User: The target is an anti-sigma factor antagonist from Asanoa.

Target sequence: MGVLVRISVAEAPAGGVTIVKLAGELGVDTAAELAMAIEELLDRPTNRIVIDLALLGFCDSIGLSTFVDAHRRCAAEGGYLALAAPSPFIHKLLGVVGLTRQVPAYATVASACAGGDEGRLR

Starting minibinder: SDFEKKAIKKILKILRFYERADSPEQKKKALSMIGELAKEAKERGSDDIYDIMKELYKRVKKNA

Structure prediction before any mutation:
């Protein structure tokens, strides 16, 4: 009964932002992979991270906690972490549980990298 | 609101239960838990919670 997530990491073309793309499901079987990927990034001088949710199909309670914990860790080091491009289902879930008040979320990766008001999801 | 705070806790409980479910009986229980919260959300007029439960129900039923 395994659940898979694929994690890929790339630098944004404008520089200064690392994009972490998730595909699949984030939960008990896969959350540690994301947490370790974030840990590795925070060991580097780059501390602006955008998590691209466009291919994320499901997120359970452990997955939600992972986003919050990653945001807190990044902020504690003076960094920036935002979520981008959630599907309608993921967006509604994040909003209902109040996570979008704790972690910035944007409609697109580009707007998340920019970090302003444009494209900001509630 | 007190309902919304309780509903959030129930959503998280349902998610934790479903991630551990590995039998037809456990999946049926997850559907029942989802259905009960959906009914309560509809009675309270909470469209956001109702919409979440509806989508979760579809996901669990598809995988059952």
């Amino acid at each position: 009964m395994g659940v898979l997530v694929r994690i890929s990491v790339a630098e944004a073309p404008a520089g200064g932002v690392t994009i972490v793309k998730l595909a699949g499901e984030l939960g008990v079987d896969t959350a540690a992979e994301l947490a370790m990927a974030i840990e590795e990034l925070l060991d580097r001088p780059t501390n602006r991270i955008v998590i691209d949710l466009a291919l994320l199909g499901f997120c359970d309670s452990i997955g939600l906690s992972t986003f919050v914990d990653a945001h807190r860790r990044c902020a504690a080091e003076g960094g920036y972490l935002a979520l981008a491009a959630p599907s309608p289902f993921i967006h509604k879930l994040l909003g209902v549980v109040g996570l979008t008040r704790q972690v910035p979320a944007y409609a697109t990766v580009a707007s998340a990298c920019a970090g302003g008001d444009e494209g900001r999801l509630r | 609101s007190d309902f919304e705070k309780k509903a959030i806790k129930k959503i998280l409980k349902i998610l934790r239960f479903y991630e551990r479910a590995d039998s037809p009986e456990q999946k049926k229980k997850a559907l029942s838990m989802i259905g009960e919260l959906a009914k309560e959300a509809k009675e309270r007029g909470s469209d956001d919670i109702y919409d979440i439960m509806k989508e979760l129900y579809k996901r669990v039923k598809k995988n059952a």

Reply: Every structure and effect on binding here is a computed best guess, not a measurement.

User: Would the L15Q design bind the target more weakly than the starting template, or more strongly?

Reply: More weakly, the prediction says. A hydrophobic side chain in binder helix 1 turns polar, but neither version docks reliably, so no contact explains the loss. The swap is dropped.

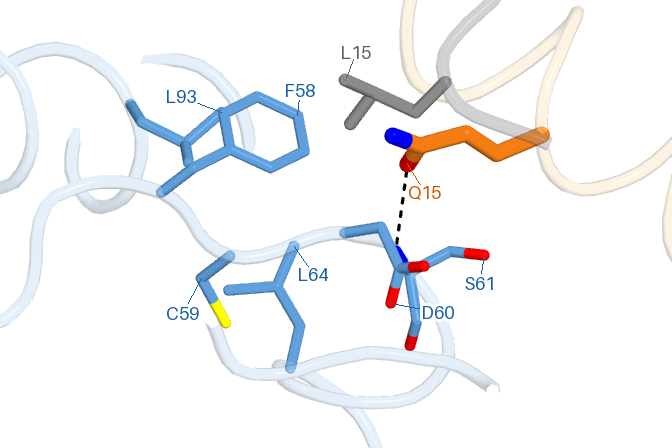
L15Q near target F58, C59 and D60, with the old side chain gray, the new one orange and target residues blue. Only one of the repeated predictions is pictured each time, with dashes for its possible hydrogen bonds; only those that persist from model to model count as bonds in the text.

User: What does F3W+L12F+E19Q+R59Y do to binding?

Reply: Nothing notable; predicted binding holds steady. Helix 1 gains aromatic bulk and loses an acid, while helix 3 trades arginine for tyrosine. The binder's placement remains uncertain, and the template stays.

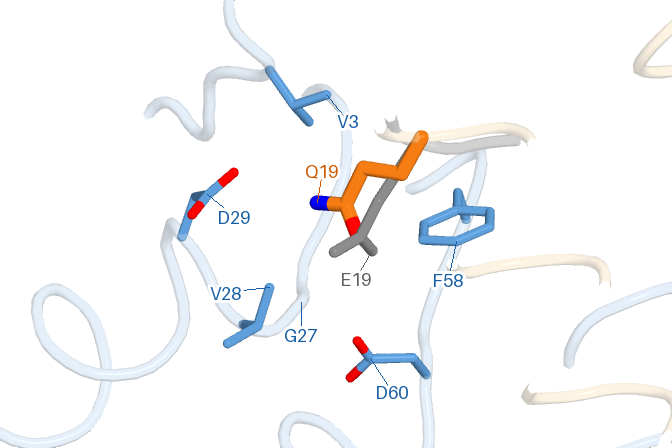
E19Q near target V3, F58 and D60, with the old binder overlaid on the new pose.

User: Quick question: does I8F+D48Q+I52D+L56I make it bind better?

Reply: No, it is predicted to bind worse. Charged aspartate at position 52 may disturb hydrophobic packing, but there are no dependable contacts to check that against. None of these swaps is kept.

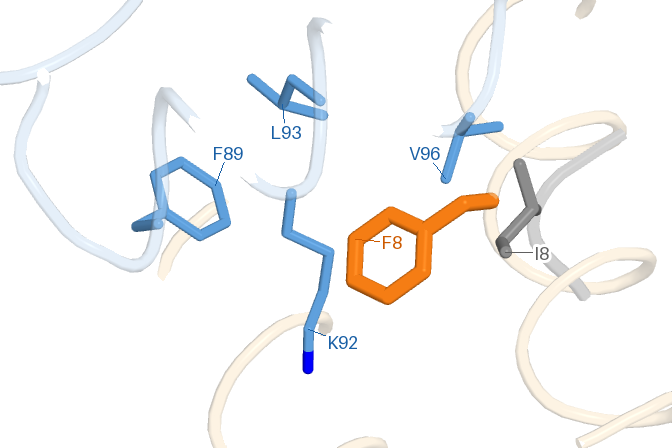
I8F near target F89, L93 and V96, with the old binder superimposed on the new pose.

User: Categorise I52W: affinity-enhancing, affinity-reducing or affinity-neutral.

Reply: Affinity-reducing, as modelled, so I52 stays. Tryptophan may be too bulky for this spot in helix 3, an inference from size alone, since neither design has a settled pose.

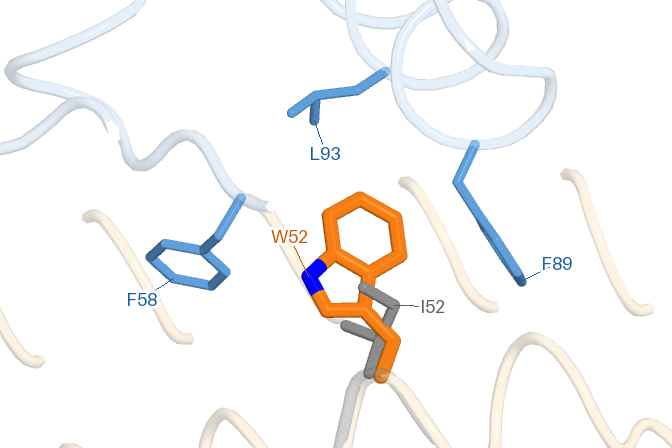
I52W near target F58, F89 and L93, with the old binder aligned to the new pose.

User: Does I8V+E19N+D51L+I52M strengthen the binder's hold on the target?

Reply: No, predicted binding gets weaker. Two acids go and two isoleucines are replaced by other hydrophobic residues, but the docking is too uncertain to say which matters. The template is unchanged.

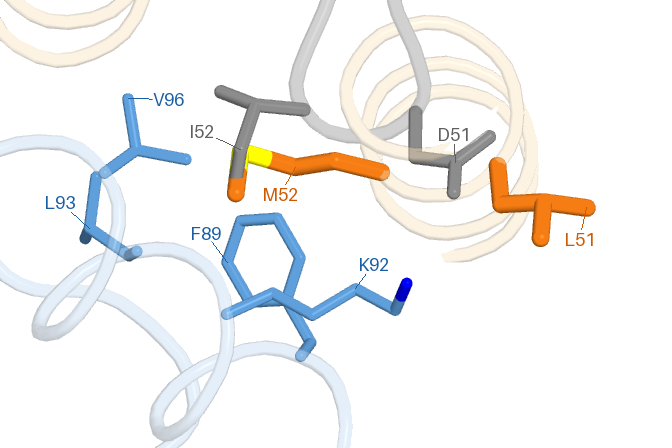
I52M and D51L with target F89, K92, L93 and V96.

User: Would L12Y+R16G+I52A+R59Y bind more weakly than the template, or more strongly?

Reply: Probably neither; the predictions are roughly equal. Two tyrosines arrive while positions 16 and 52 shrink, and no clear binding mode emerges. These swaps are left behind.

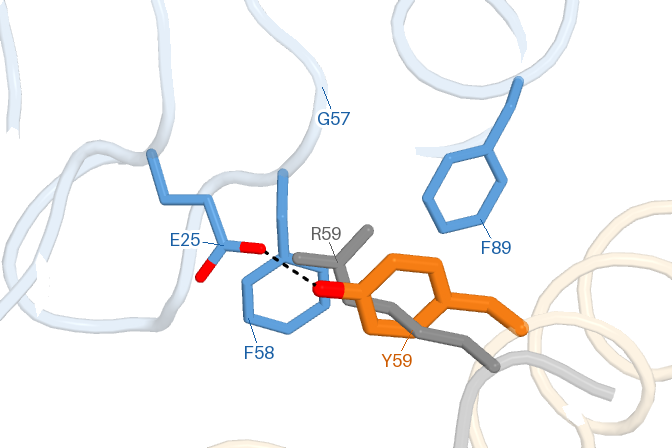
R59Y with target E25, G57, F58 and F89.

User: What does L12A+E19L+A21I+R59E do to binding?

Reply: It weakens predicted binding and is set aside. Position 12 shrinks, 19 turns hydrophobic, loop residue 21 grows and 59 reverses charge. Without a trustworthy interface, the cause stays open.

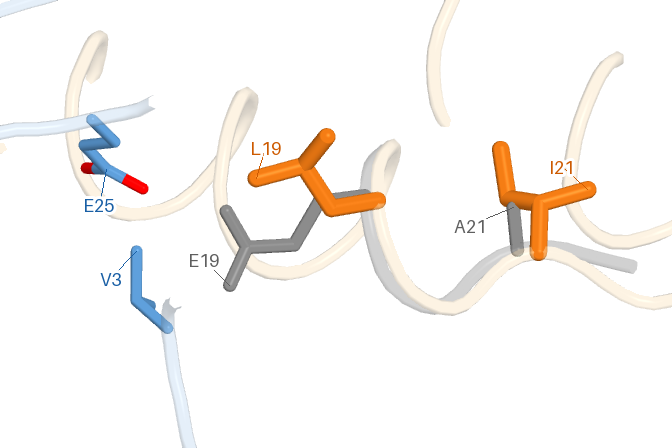
E19L and A21I near target V3 and E25, with the old binder overlaid on the new pose.

User: Does L12F+I49V+E55N+R59M make it bind better?

Reply: No, it is expected to bind worse. Helix 1 gains a ring, while helix 3 loses two charges and a methyl group at 49. No reliable contacts account for the decline, and the template stands.

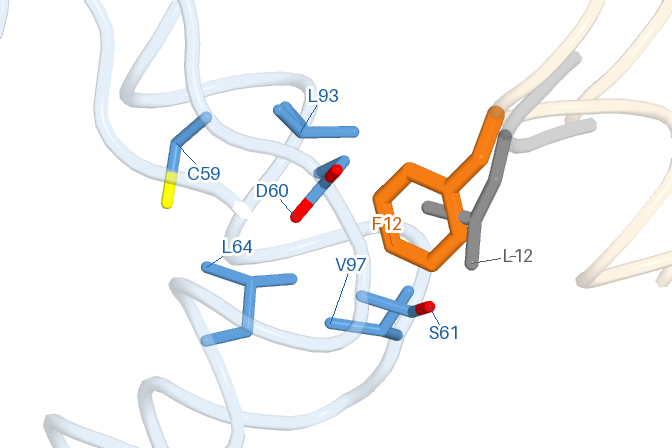
L12F near target S61, L64 and V97, with the old binder aligned to the new pose.

User: How would you categorise I11S+L15P+D51E+R59G for affinity?

Reply: Affinity-reducing, by prediction, so it is discarded. Proline and glycine tend to destabilise helices, and serine removes hydrophobic bulk. The fold may suffer, though the uncertain pose offers no evidence.

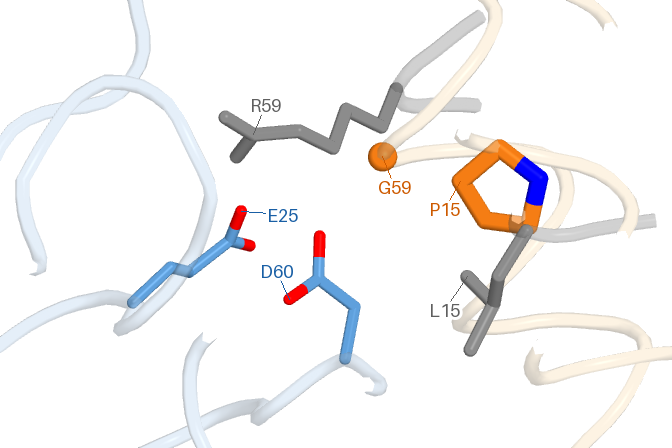
L15P and R59G near target E25 and D60, with the old binder superimposed on the new pose.

User: Does L12R+D51E+L56F+R59E tighten the binder's hold?

Reply: No, modelled binding gets weaker. Position 12 gains a charge, 51 lengthens, 56 becomes aromatic and 59 turns negative. With the docking unresolved, no single swap can be blamed, and none carries forward.

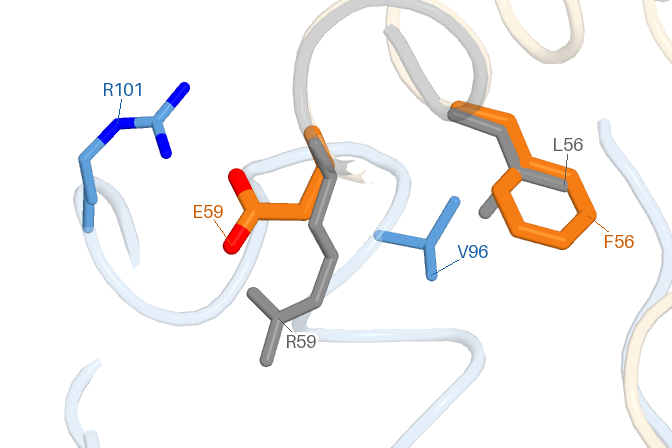
R59E and L56F near target V96 and R101, with the old binder overlaid on the new pose.

User: Would Y18W+D48L+I52V+E55F be weaker than the template, or stronger?

Reply: Weaker, going by the prediction. Two acids on helix 3 become hydrophobic, 18 grows and 52 shrinks, yet the added nonpolar surface yields no defined interface. The template stays.

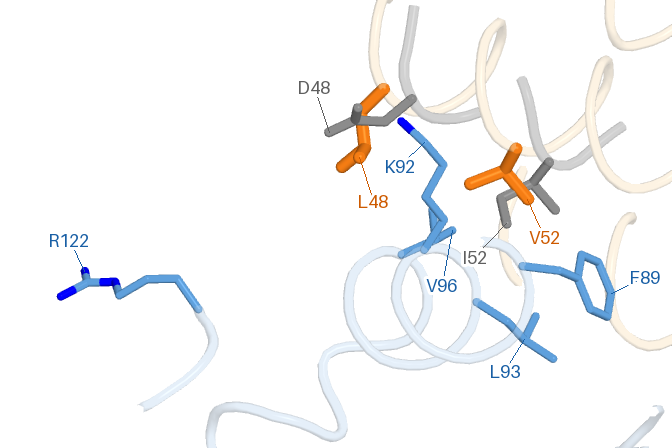
I52V and D48L with target F89, K92, L93 and V96.

User: What does E55M do to binding?

Reply: Little; computed binding holds steady. Methionine removes a charge from helix 3 while keeping a long, flexible side chain. The binder still has no convincing placement, and E55 is retained.

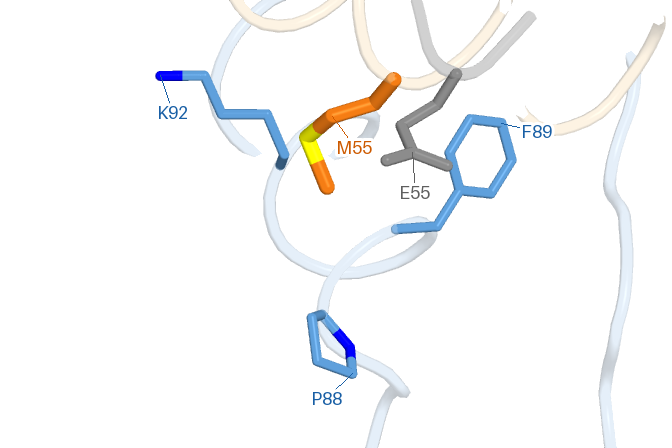
E55M with target P88, F89 and K92.

User: Quick question: does L56P improve binding?

Reply: No, it is predicted to bind worse, so L56 stays. Proline lacks the backbone NH needed for helical hydrogen bonding and may distort helix 3. There are no firm contacts to compare.

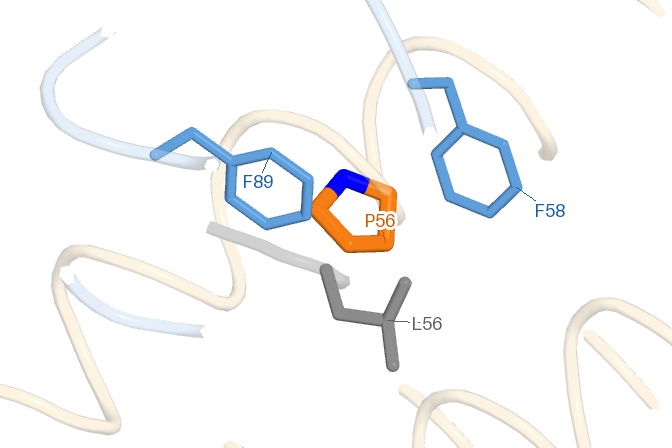
L56P with target F58 and F89.

User: Categorise E4R+E19Q+L56F+R59Y: enhancing, reducing or neutral.

Reply: Strongly affinity-enhancing in the prediction, and it becomes the template. Where the start had no reliable pose, there is now a defined interface. Binder F56 rests against target F58 and F89. Binder Y59 meets the same rings and target G57, and hydrogen-bonds to target E25. On helix 1, Q19 lies against target F58, while R4 only grazes target V96.

Aromatic side chains plausibly suit the two target phenylalanines, and losing the charge at 19 may ease the approach to target D60. Still, E19Q and R59Y appear in an earlier neutral design and L56F in a weaker one, so the credit belongs to the combination.

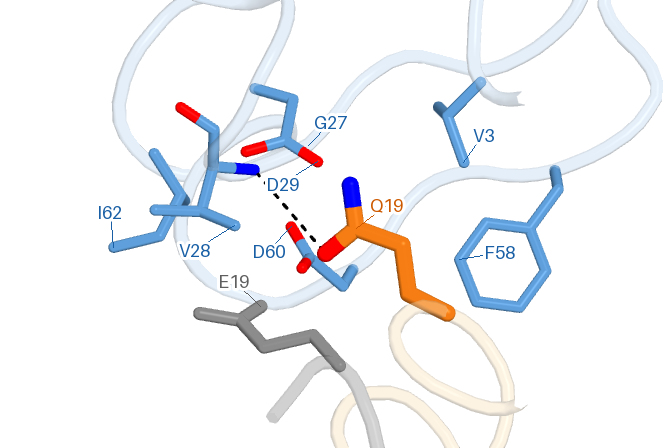
E19Q with target V3, G27, F58 and D60.

User: Does I52L strengthen this template's hold on the target?

Reply: Yes, predicted binding strengthens greatly, and the swap joins the template. Binder I52 already touches target F89, K92 and L93; leucine keeps those partners and also reaches target V96. Binder D48 and I49 now settle against that valine too.

This swap comes alone, so the gain is its own. The two side chains are the same size, but leucine branches farther from the backbone and favors helices more, which may seat helix 3 better on this largely hydrophobic patch.

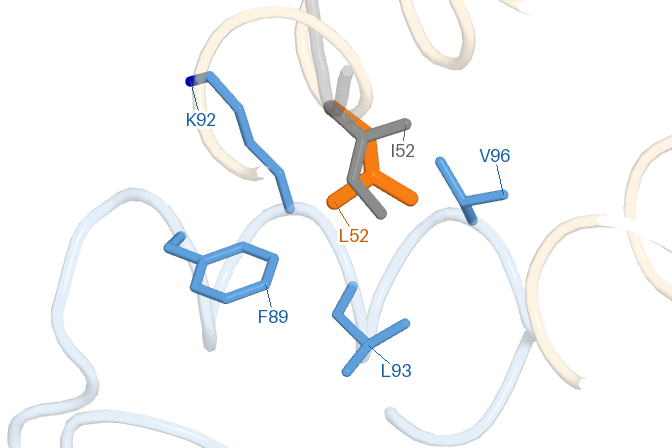
I52L with target F89, K92, L93 and V96.

User: Would Q19I+L52V+E55F+Y59I bind more weakly, or more strongly?

Reply: Far more weakly, the prediction says, so all four swaps are dropped. Binder I59 still touches target F58 and F89, but loses tyrosine's hydrogen bond to target E25 and its contact with target G57. The shorter V52 keeps leucine's partners, though binder I49 parts from target V96.

There are additions as well: binder I19 picks up target C59 and D60, binder F55 target P88, and binder L15 target F89. They evidently do not compensate. The missing hydrogen bond and looser seating of helix 3 are plausible causes, but neither is isolated.

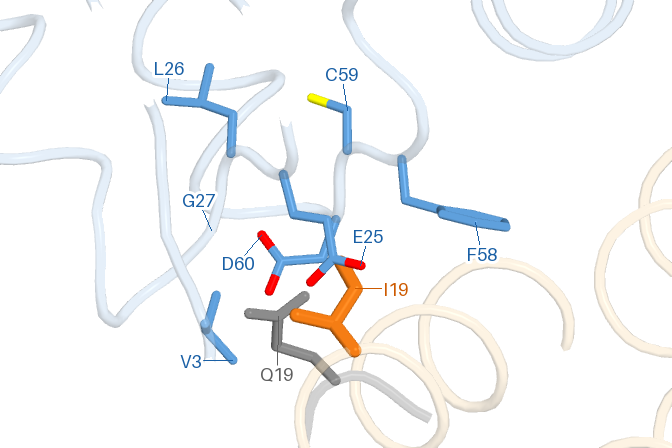
Q19I with target V3, F58, C59 and D60.

User: What does L12F+K13Y+L15Q+A30L do to binding?

Reply: It strengthens predicted binding, and this design becomes the template. Binder L12 touches only target S61, whereas the larger F12 extends to the hydrophobic target residues L64 and V97 as well. Binder Q15 gives up leucine's contact with target L93, stays against target F58 and D60, and hydrogen-bonds to the backbone of target C59. Nearby, binder Y18 gains packing and a hydrogen bond with target E25, and binder Q19 a hydrogen bond to target D60. Positions 13 and 30 make no consistent target contact before or after.

L15Q alone weakens predicted binding in the starting design. Its amide may pay off only once the binder is seated, or the other swaps may outweigh a cost.

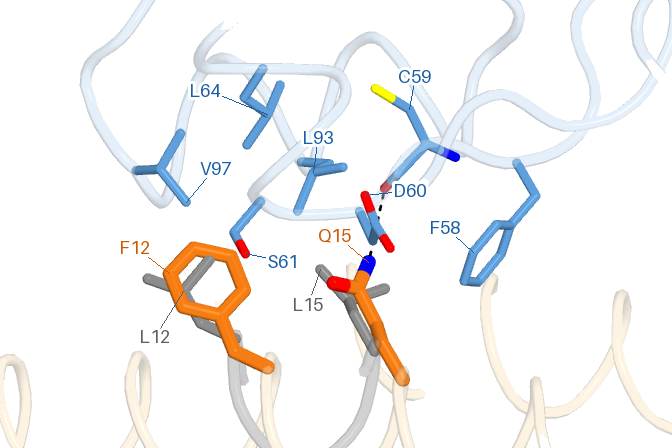
L15Q and L12F with target C59, D60, S61, L64 and V97.

User: Which design is best overall?

Reply: That last one, which carries E4R+L12F+K13Y+L15Q+E19Q+A30L+I52L+L56F+R59Y. It has a confidently modelled interface and is predicted to bind far better than the start.

Final sequence: SDFRKKAIKKIFYIQRFYQRADSPEQKKKLLSMIGELAKEAKERGSDDIYDLMKEFYKYVKKNA

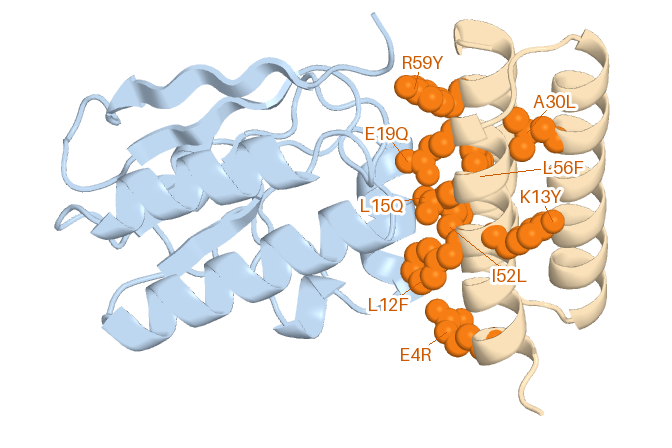
The final complex, with the target pale blue, the binder pale orange and side chains that differ from the start as orange spheres.

User: What does this target want from a binder?

Reply: The predictions favor hydrophobic packing bordered by hydrogen bonds, supplied by binder helices 1 and 3. The clearest preference is leucine at 52, against target F89, K92, L93 and V96, with binder D48, I49, D51 and E55 packing around it.

The other preferences come from grouped swaps. They point to an aromatic at 56 for target F58 and F89, tyrosine at 59 for those rings and target E25, and a large hydrophobic residue at 12 for target L64 and V97, beside binder I8. For hydrogen bonds, binder R4 and Q15 reach the target backbone at V96 and C59, while binder Y18 and Q19 pair with target E25 and D60.

The predictions argue against proline within the helices and tryptophan at 52 and, less directly, against shrinking L52 or replacing Y59 and Q19 with purely hydrophobic residues. Fit and hydrogen-bond partners appear to matter more than extra nonpolar surface.